# Mutating a minibinder against a polyhydroxyalkanoic acid system protein

The target is a polyhydroxyalkanoic acid system protein from Bdellovibrionota. Its site combines nonpolar side chains from helices, strands and loops with charged and polar neighbours.

Target sequence: MPAYSRRVEVPGKSSEELYQVVSSDIDRMLAKSSIGNFKIDRDPVRKEVRVSSSMFSATLLCQNGVLSLDGKLSLLAAPFRSKIDEGIDRWLQRHFQGIKKA

Starting minibinder, 82 residues: SIEKAEETIRLAEELLRLIDETPDEDGFHFFYQIIAYMPLSYAALIVARAKERGEEPSEEERRKLQEGIQILRNIKRAVRNQ

Structure prediction before any mutation:
């Protein structure tokens, strides 16, 4: 299964600031979608959030000035990778104003 | 019968079109797309197997298709209600 990996530099934000944004938005996403069977593992010491289900997993690691996303896409989702990249870019840009590029 | 799998495909494709046509107000559309592709791909494999080999979906496969339909309906509601 193809891995998905993005590393985004976010100058001027601490790991704690990034973690609060990521953790808050995951809560909002799950509440709005009412999707069951997701497991959320939060590690506030390492500033890491892991989201998983039987068919999907993703890890978001927050470091000073850097957000790392690592996940698995299904084989049939791989042709849509560019749409997923664009969506993640929009999501990050909403939170980290002024970042409008890949 | 493969009617449930065909319904899953139709609902997933409709949802993906709705996502593309709807402004991404919350920034959550990437999440919805990832989740919608999973029941789509699962159902597509079931349909392909049935067409090539005449094999019917098992009870577990039917149950997973129904779970996928519910997930797609929940996401559709979330997209419409943003």
């Amino acid at each position: 299964m193809p891995a998905y990996s993005r590393r985004v530099e976010v100058p001027g934000k601490s790991s704690e600031e990034l973690y609060q944004v990521v953790s808050s938005d995951i809560d909002r996403m799950l509440a709005k979608s009412s999707i069951g069977n997701f497991k959320i593992d939060r590690d506030p010491v390492r500033k890491e959030v892991r989201v998983s289900s039987s068919m999907f997993s993703a890890t978001l690691l927050c470091q000073n000035g850097v957000l790392s996303l690592d996940g698995k896409l299904s084989l049939l989702a791989a042709p849509f990778r560019s749409k997923i990249d664009e969506g993640i870019d929009r999501w990050l840009q909403r939170h980290f104003q002024g970042i409008k590029k890949a | 019968s493969i009617e449930k799998a065909e319904e899953t495909i139709r609902l997933a494709e409709e949802l993906l079109r709705l996502i593309d046509e709807t402004p991404d107000e919350d920034g959550f559309h990437f999440f919805y797309q990832i989740i919608a592709y999973m029941p789509l791909s699962y159902a597509a494999l079931i349909v392909a197997r049935a067409k090539e080999r005449g094999e019917e979906p098992s009870e577990e496969e039917r149950r997973k298709l129904q779970e996928g339909i519910q997930i797609l309906r929940n996401i559709k509601r979330a997209v419409r209600n943003q």

All structures and binding effects described here are computational predictions, not measurements.

At the start, the binder's second helix supplies most of the nonpolar contact, lying against target residues such as Met29, Phe56, Phe80 and Ile84. The preceding loop meets the target's Lys32 and Arg94. Each step mutates the incumbent, the best design so far, and is compared with it.

## F30Y+I34K

What happens when binder helix 2 takes on a hydroxyl and a positive charge? The result is a large predicted loss, so the starting design stays.

Phe30 originally lies against target Met29, Gly87, Ile88 and Trp91, and Ile34 against Phe56 and Ile84. The variant cannot be placed reliably on the target. Burying polar groups in this greasy patch is probably costly, though neither mutation is tested alone.

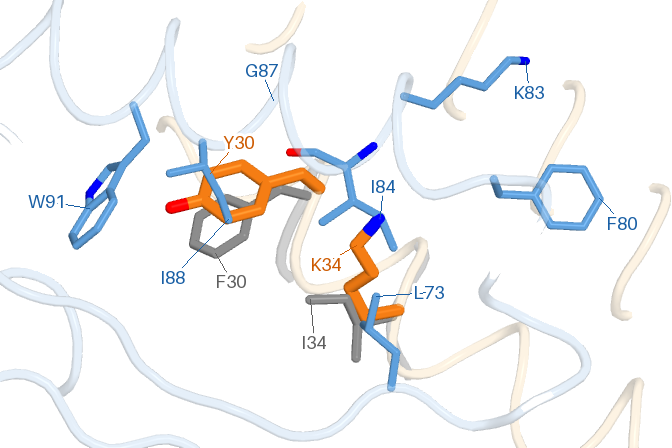
F30Y+I34K is laid onto the earlier pose, with old side chains gray, new ones orange and target residues, including Ile84, Ile88 and Trp91, blue. Dashes in these pictures mark polar contacts in a single prediction; the text goes by what most predictions agree on, which may be fewer bonds.

## D20E+I75F

How does a longer acid in helix 1 fare alongside an aromatic ring in helix 3? The pair scores above the start and becomes the incumbent.

Binder Asp20 has a salt bridge to target Lys83, whereas Glu20 finds no lasting partner in this model. Position 75 trades target Ile35 for Ser33 and Phe38, while binder Asn74 picks up Ile35. The broader packing may outweigh the missing bridge.

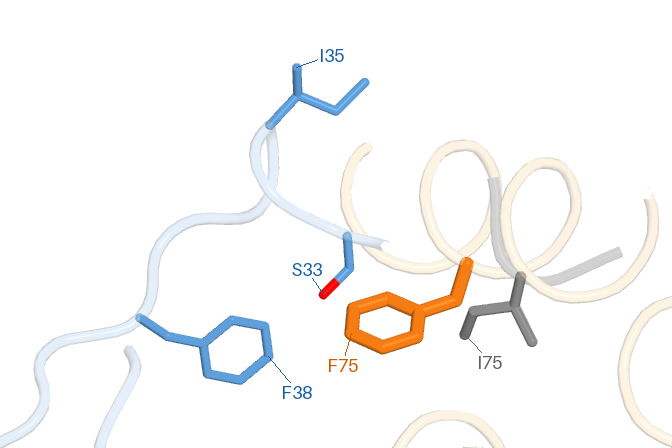
I75F is shown with target Ser33, Ile35 and Phe38.

## Q33I+Y37I

What if isoleucines replace a glutamine and a tyrosine one turn apart on helix 2? This brings a predicted gain, and both carry forward.

Where Gln33 only grazes target Lys83, Ile33 settles against Phe80 and Ile84. Position 37 keeps target Phe80 and exchanges Ile84 for Ala77. The aliphatic pair plausibly suits this nonpolar surface better.

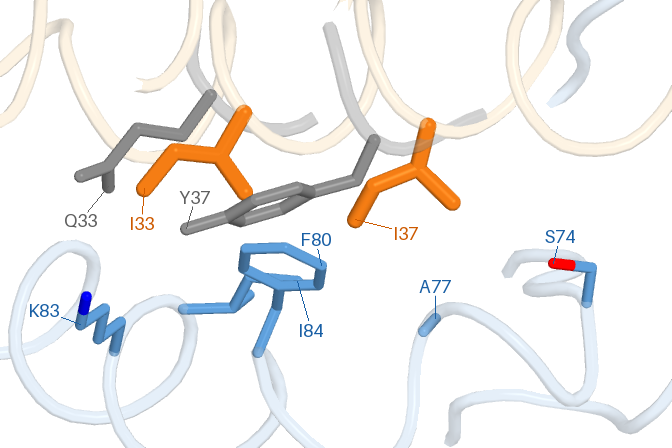
Q33I+Y37I appears beside target Ala77, Phe80, Lys83 and Ile84.

## D26V+P39A

What comes of valine in the binder's loop and alanine in helix 2? The variant scores far below the incumbent and is dropped.

Asp26 forms a salt bridge with target Lys32 and a backbone hydrogen bond to Arg94; Val26 merely brushes Lys32. Ala39 touches target Met55 as proline does, but the binder shifts. Losing the loop's polar anchor is a likely contributor.

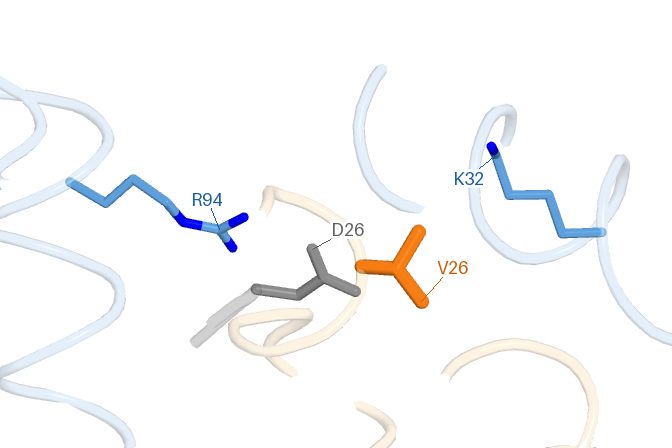
D26V is drawn with target Lys32 and Arg94.

## P39I+L45E

What if that proline becomes isoleucine, with a glutamate farther along helix 2? A large predicted gain makes this the new incumbent.

Ile39 keeps target Met55 and adds Phe56. Leu45 has no stable partner, but Glu45 rests against target Met1 and Ser74, hydrogen-bonding to the serine. The binder repositions, bringing its Glu13 to target Phe80 and its Leu16 to Lys83. Removing proline may also steady the helix, although the mutations' shares cannot be separated.

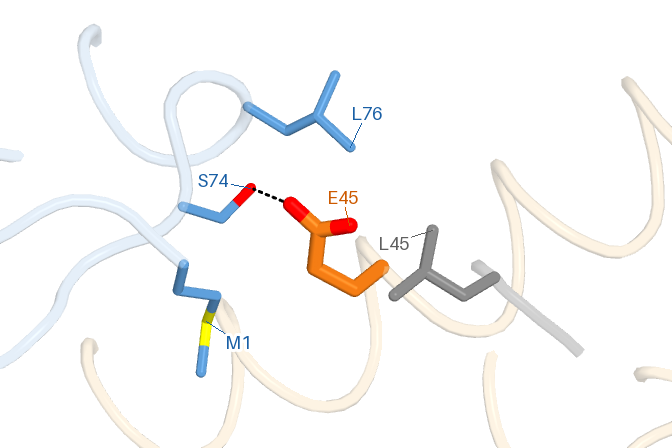
L45E is shown near target Met1, Ser74 and Leu76.

## F28V+K76I

Does it matter if helix 2 loses a ring and helix 3 a charge? The prediction is essentially unchanged, and the incumbent stays.

Val28 still reaches target Arg28 and Met29, and neither lysine nor isoleucine at binder position 76 engages the target consistently. The ring at 28 appears dispensable in this setting.

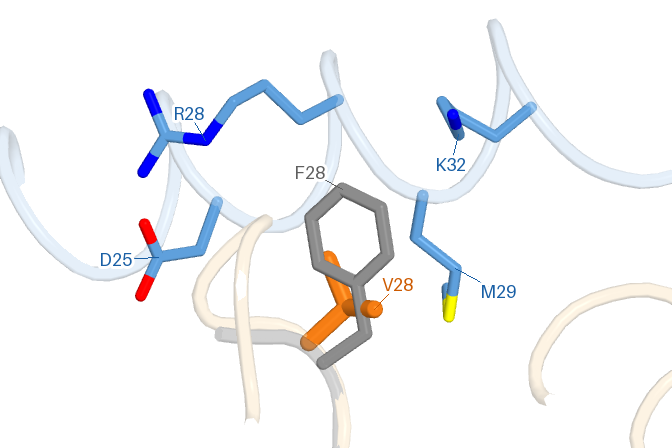
F28V appears with target Asp25, Arg28, Met29 and Lys32.

## F28V+I35L

How does the same valine do with leucine at position 35 of helix 2? This combination scores below the incumbent and is set aside.

Val28 again preserves its contacts. Binder Ile35 touches target Phe38, Val51 and Phe56, but Leu35 misses Phe38. Since F28V is tolerated in the previous step, suspicion falls on leucine's different branching.

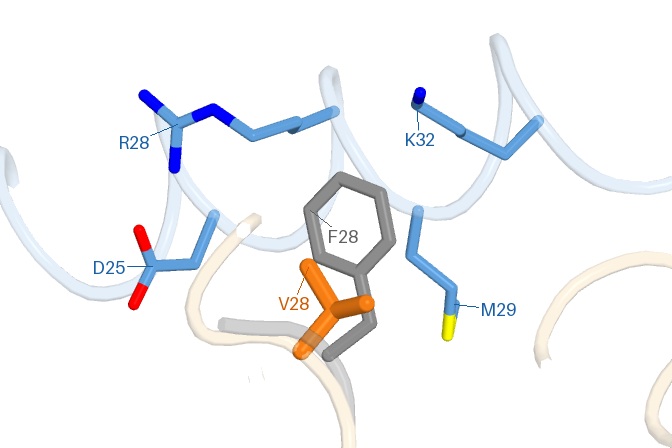
F28V is seen in this variant beside target Asp25, Arg28, Met29 and Lys32.

## F31L+A44E

What follows from leucine early in helix 2 and glutamate later on? The predicted loss is large, and neither is kept.

Binder Phe31 spans target Asp25, Ile26 and Met29, while Leu31 reaches only Met29. Glu44 gives up alanine's contact with target Leu76, and the binder moves. Reduced coverage at 31 and a charge beside a leucine could both contribute.

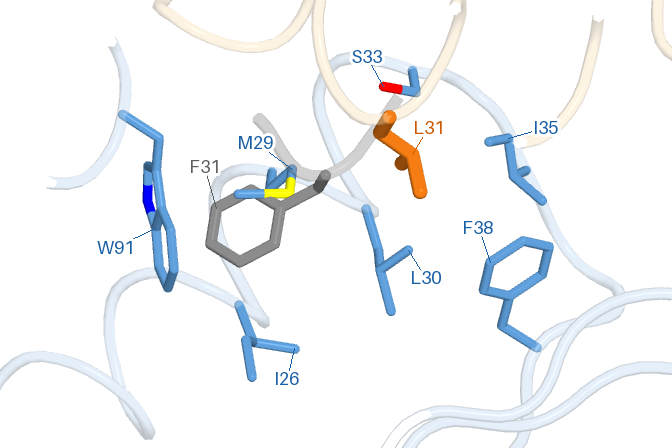
F31L is drawn among target Ile26, Met29, Phe38 and Trp91.

## I37Y+E45L

What if positions 37 and 45 of helix 2 return to their starting residues? The design scores far below the incumbent, which stands.

Tyr37 retains target Phe80 but lacks isoleucine's contact with Ile84. Leu45 meets target Leu76 in place of Met1 and Ser74, and its side chain cannot hydrogen-bond. Binder helix 1 also loses contacts with target Phe80 and Lys83, suggesting that Ile37, Glu45 or both help seat the binder.

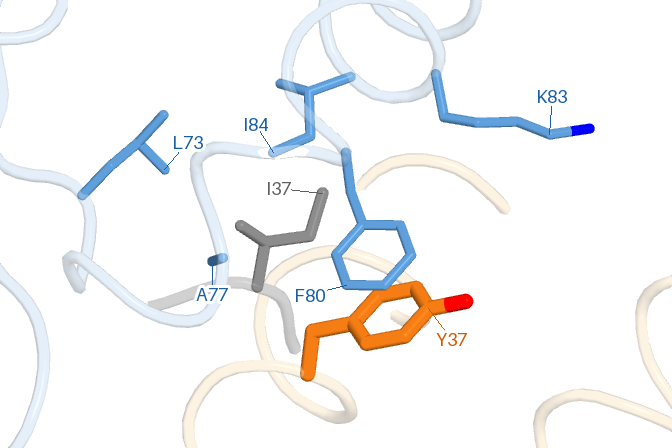
I37Y is shown with target Leu73, Ala77, Phe80 and Ile84.

## E6I+A44L

How do bulky nonpolar residues fare at position 6 of helix 1 and position 44 of helix 2? They bring a large predicted loss and are discarded.

Position 6 has no persistent target contact either way, and Leu44 touches target Leu76 just as alanine does. These local contacts do not explain the result, although binder Glu13 and Leu16 lose target Phe80 and Lys83, respectively.

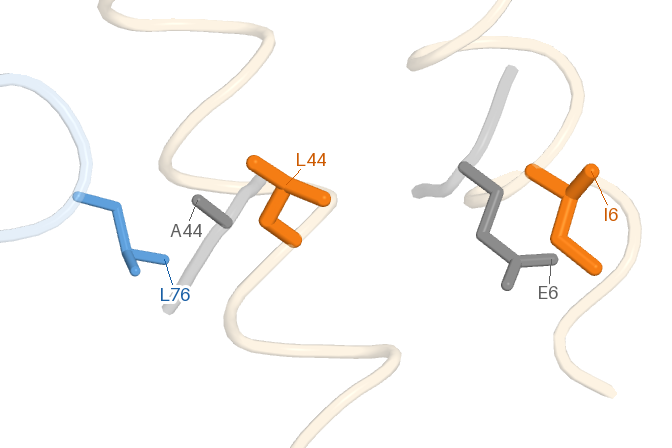
E6I+A44L is shown with target Leu76.

## E45V+K64Y

What is the effect of swapping charged residues in helices 2 and 3 for valine and tyrosine? The incumbent scores far above this variant and remains.

Val45 loses target Met1 and Ser74, hydrogen bond included. Binder Lys64 touches target Ser54 and Met55, but Tyr64 keeps only Met55, and the binding geometry shifts. Both replacements of Glu45 accompany large losses, which points to a role for its polar contact without isolating it.

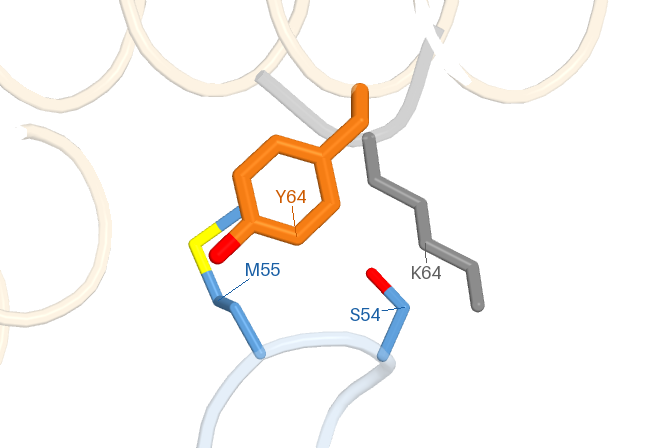
K64Y appears beside target Ser54 and Met55.

## E25R+I39V

What about reversing a loop charge while trimming position 39 in helix 2? The two designs score about level, so the incumbent is retained.

Arg25 preserves the hydrogen bond to target Arg94, presumably because it involves the backbone. Val39 covers target Met55 and Phe56 as isoleucine does.

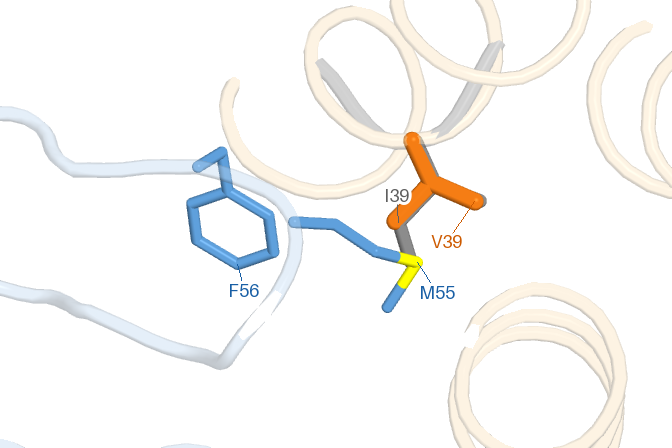
I39V is drawn with target Met55 and Phe56.

## F31Y+M38L+K64N

How does the design respond to tyrosine and leucine in helix 2, plus asparagine in helix 3? It shows a predicted gain, and all three mutations enter the incumbent.

Tyr31 keeps target Asp25 and Met29, trades Ile26 for Trp91, and hydrogen-bonds to Asp25 and Trp91. Leu38 maintains methionine's contact with target Phe56, while Asn64 keeps Met55 but leaves Ser54. Binder Ile19 and Thr22 gain backbone hydrogen bonds to target Arg90. A hydroxyl with ready partners is an attractive explanation, but the credit belongs to the trio.

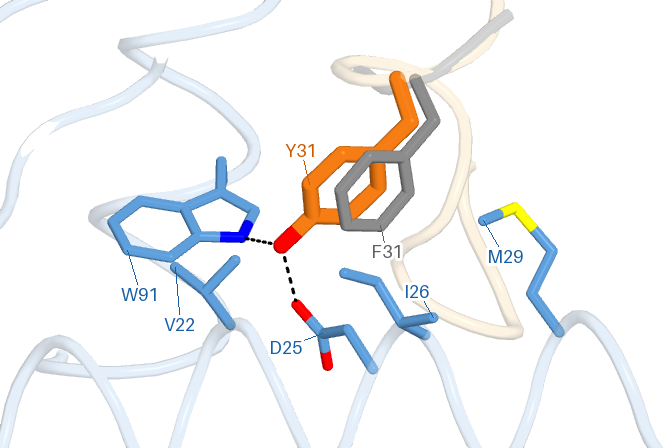
F31Y is shown among target Asp25, Ile26, Met29 and Trp91.

## D26H+I71R

What do histidine in the loop and arginine in helix 3 change? The predicted outcome hardly moves, and neither is adopted.

His26 loses the salt bridge to target Lys32 but still lies against it, keeping backbone hydrogen bonds to Arg28 and Arg94. Arg71 retains target Phe38 and exchanges Gly36 for Asn37, bonding to its backbone. Either the salt bridge is dispensable or the new contacts compensate.

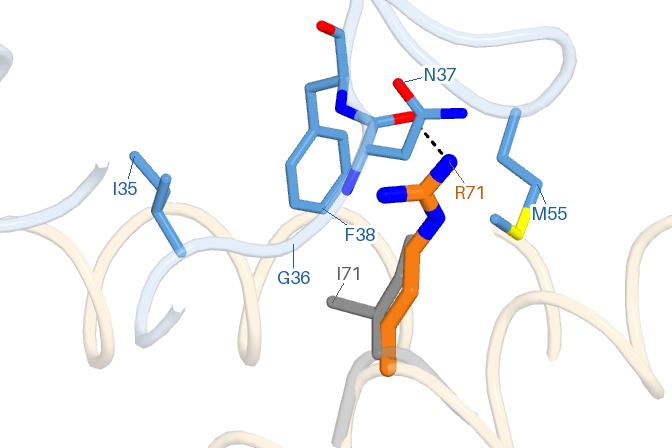
I71R appears with target Gly36, Asn37 and Phe38.

## A44N+A78Q

What if alanines in helices 2 and 3 become amides? There is no clear predicted gain or loss, so the incumbent continues.

Asn44 keeps the contact with target Leu76, so alanine is not the only residue that fits. Ala78 only skims target Ser33, whereas Gln78 hydrogen-bonds to Ser34. That bond may do little more than replace one with water.

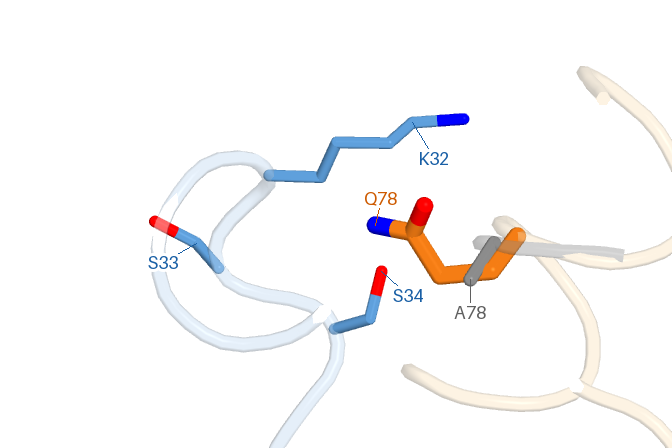
A78Q is drawn beside target Lys32, Ser33 and Ser34.

## L16Q+P23G+L38I

How do glutamine in helix 1, glycine in the loop and isoleucine in helix 2 work together? They score far below the incumbent and are not carried forward.

Gln16 still meets target Phe80, and binder Ile38 adds target Phe38 to Phe56. Gly23 loses proline's faint contact with target Arg90, and the backbone bonds from binder Ile19 and Thr22 to that arginine disappear. A looser loop is one possible cause, alongside polarity at 16 and altered branching at 38.

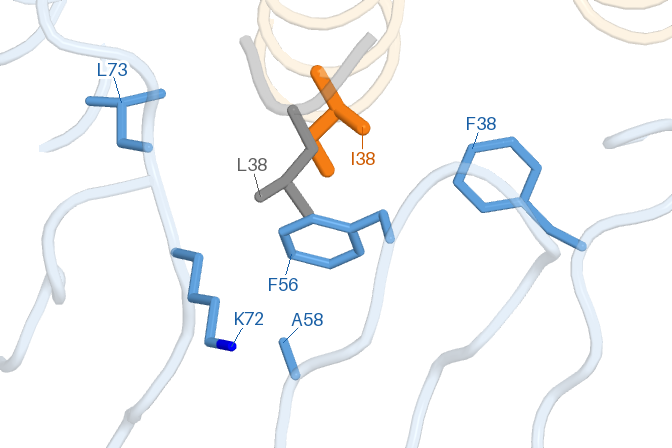
L38I is shown with target Phe38, Phe56, Ala58 and Leu73.

## The resulting design

The best design overall carries D20E+F31Y+Q33I+Y37I+M38L+P39I+L45E+K64N+I75F. It scores far above the start, and its interface is predicted with confidence.

Final sequence: SIEKAEETIRLAEELLRLIEETPDEDGFHFYYIIIAILILSYAAEIVARAKERGEEPSEEERRNLQEGIQILRNFKRAVRNQ

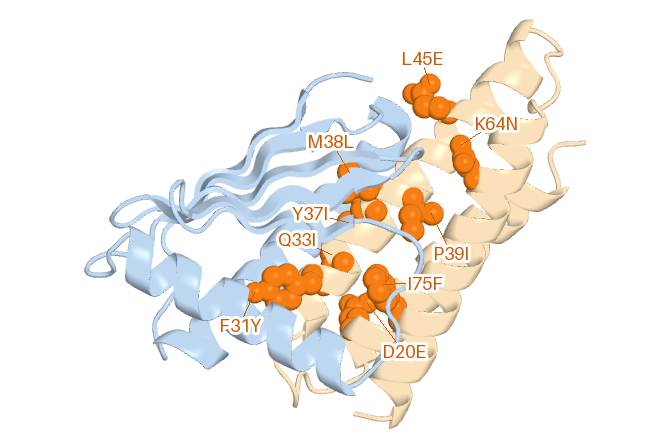
The final complex has the target in pale blue and the binder in pale orange, with side chains that differ from the start as orange spheres.

## What this target wants from a binder

The predictions favor a largely nonpolar face on binder helix 2. Phe30 lies against target Ile88 and Trp91, isoleucines at 33, 34 and 37 gather around target Ile84, and binder Ile35, Leu38 and Ile39 cover target Phe56.

They also favor polar groups with partners: binder Tyr31 with target Asp25 and Trp91, binder Glu45 with target Ser74, and backbone bonds from the loop region to target Arg28, Arg90 and Arg94. On helix 3, Phe75 adds packing against target Ile35 and Phe38. Valine appears tolerable at binder position 28 or 39.

Because mutations come in groups, the warnings are inferences. The predictions disfavor variants that make binder positions 30 and 34 more polar together, put leucine at 31 or 35, or make 45 nonpolar. They likewise argue for caution with glutamate or leucine at 44, and with loop changes that cost the backbone bonds to the target's arginines.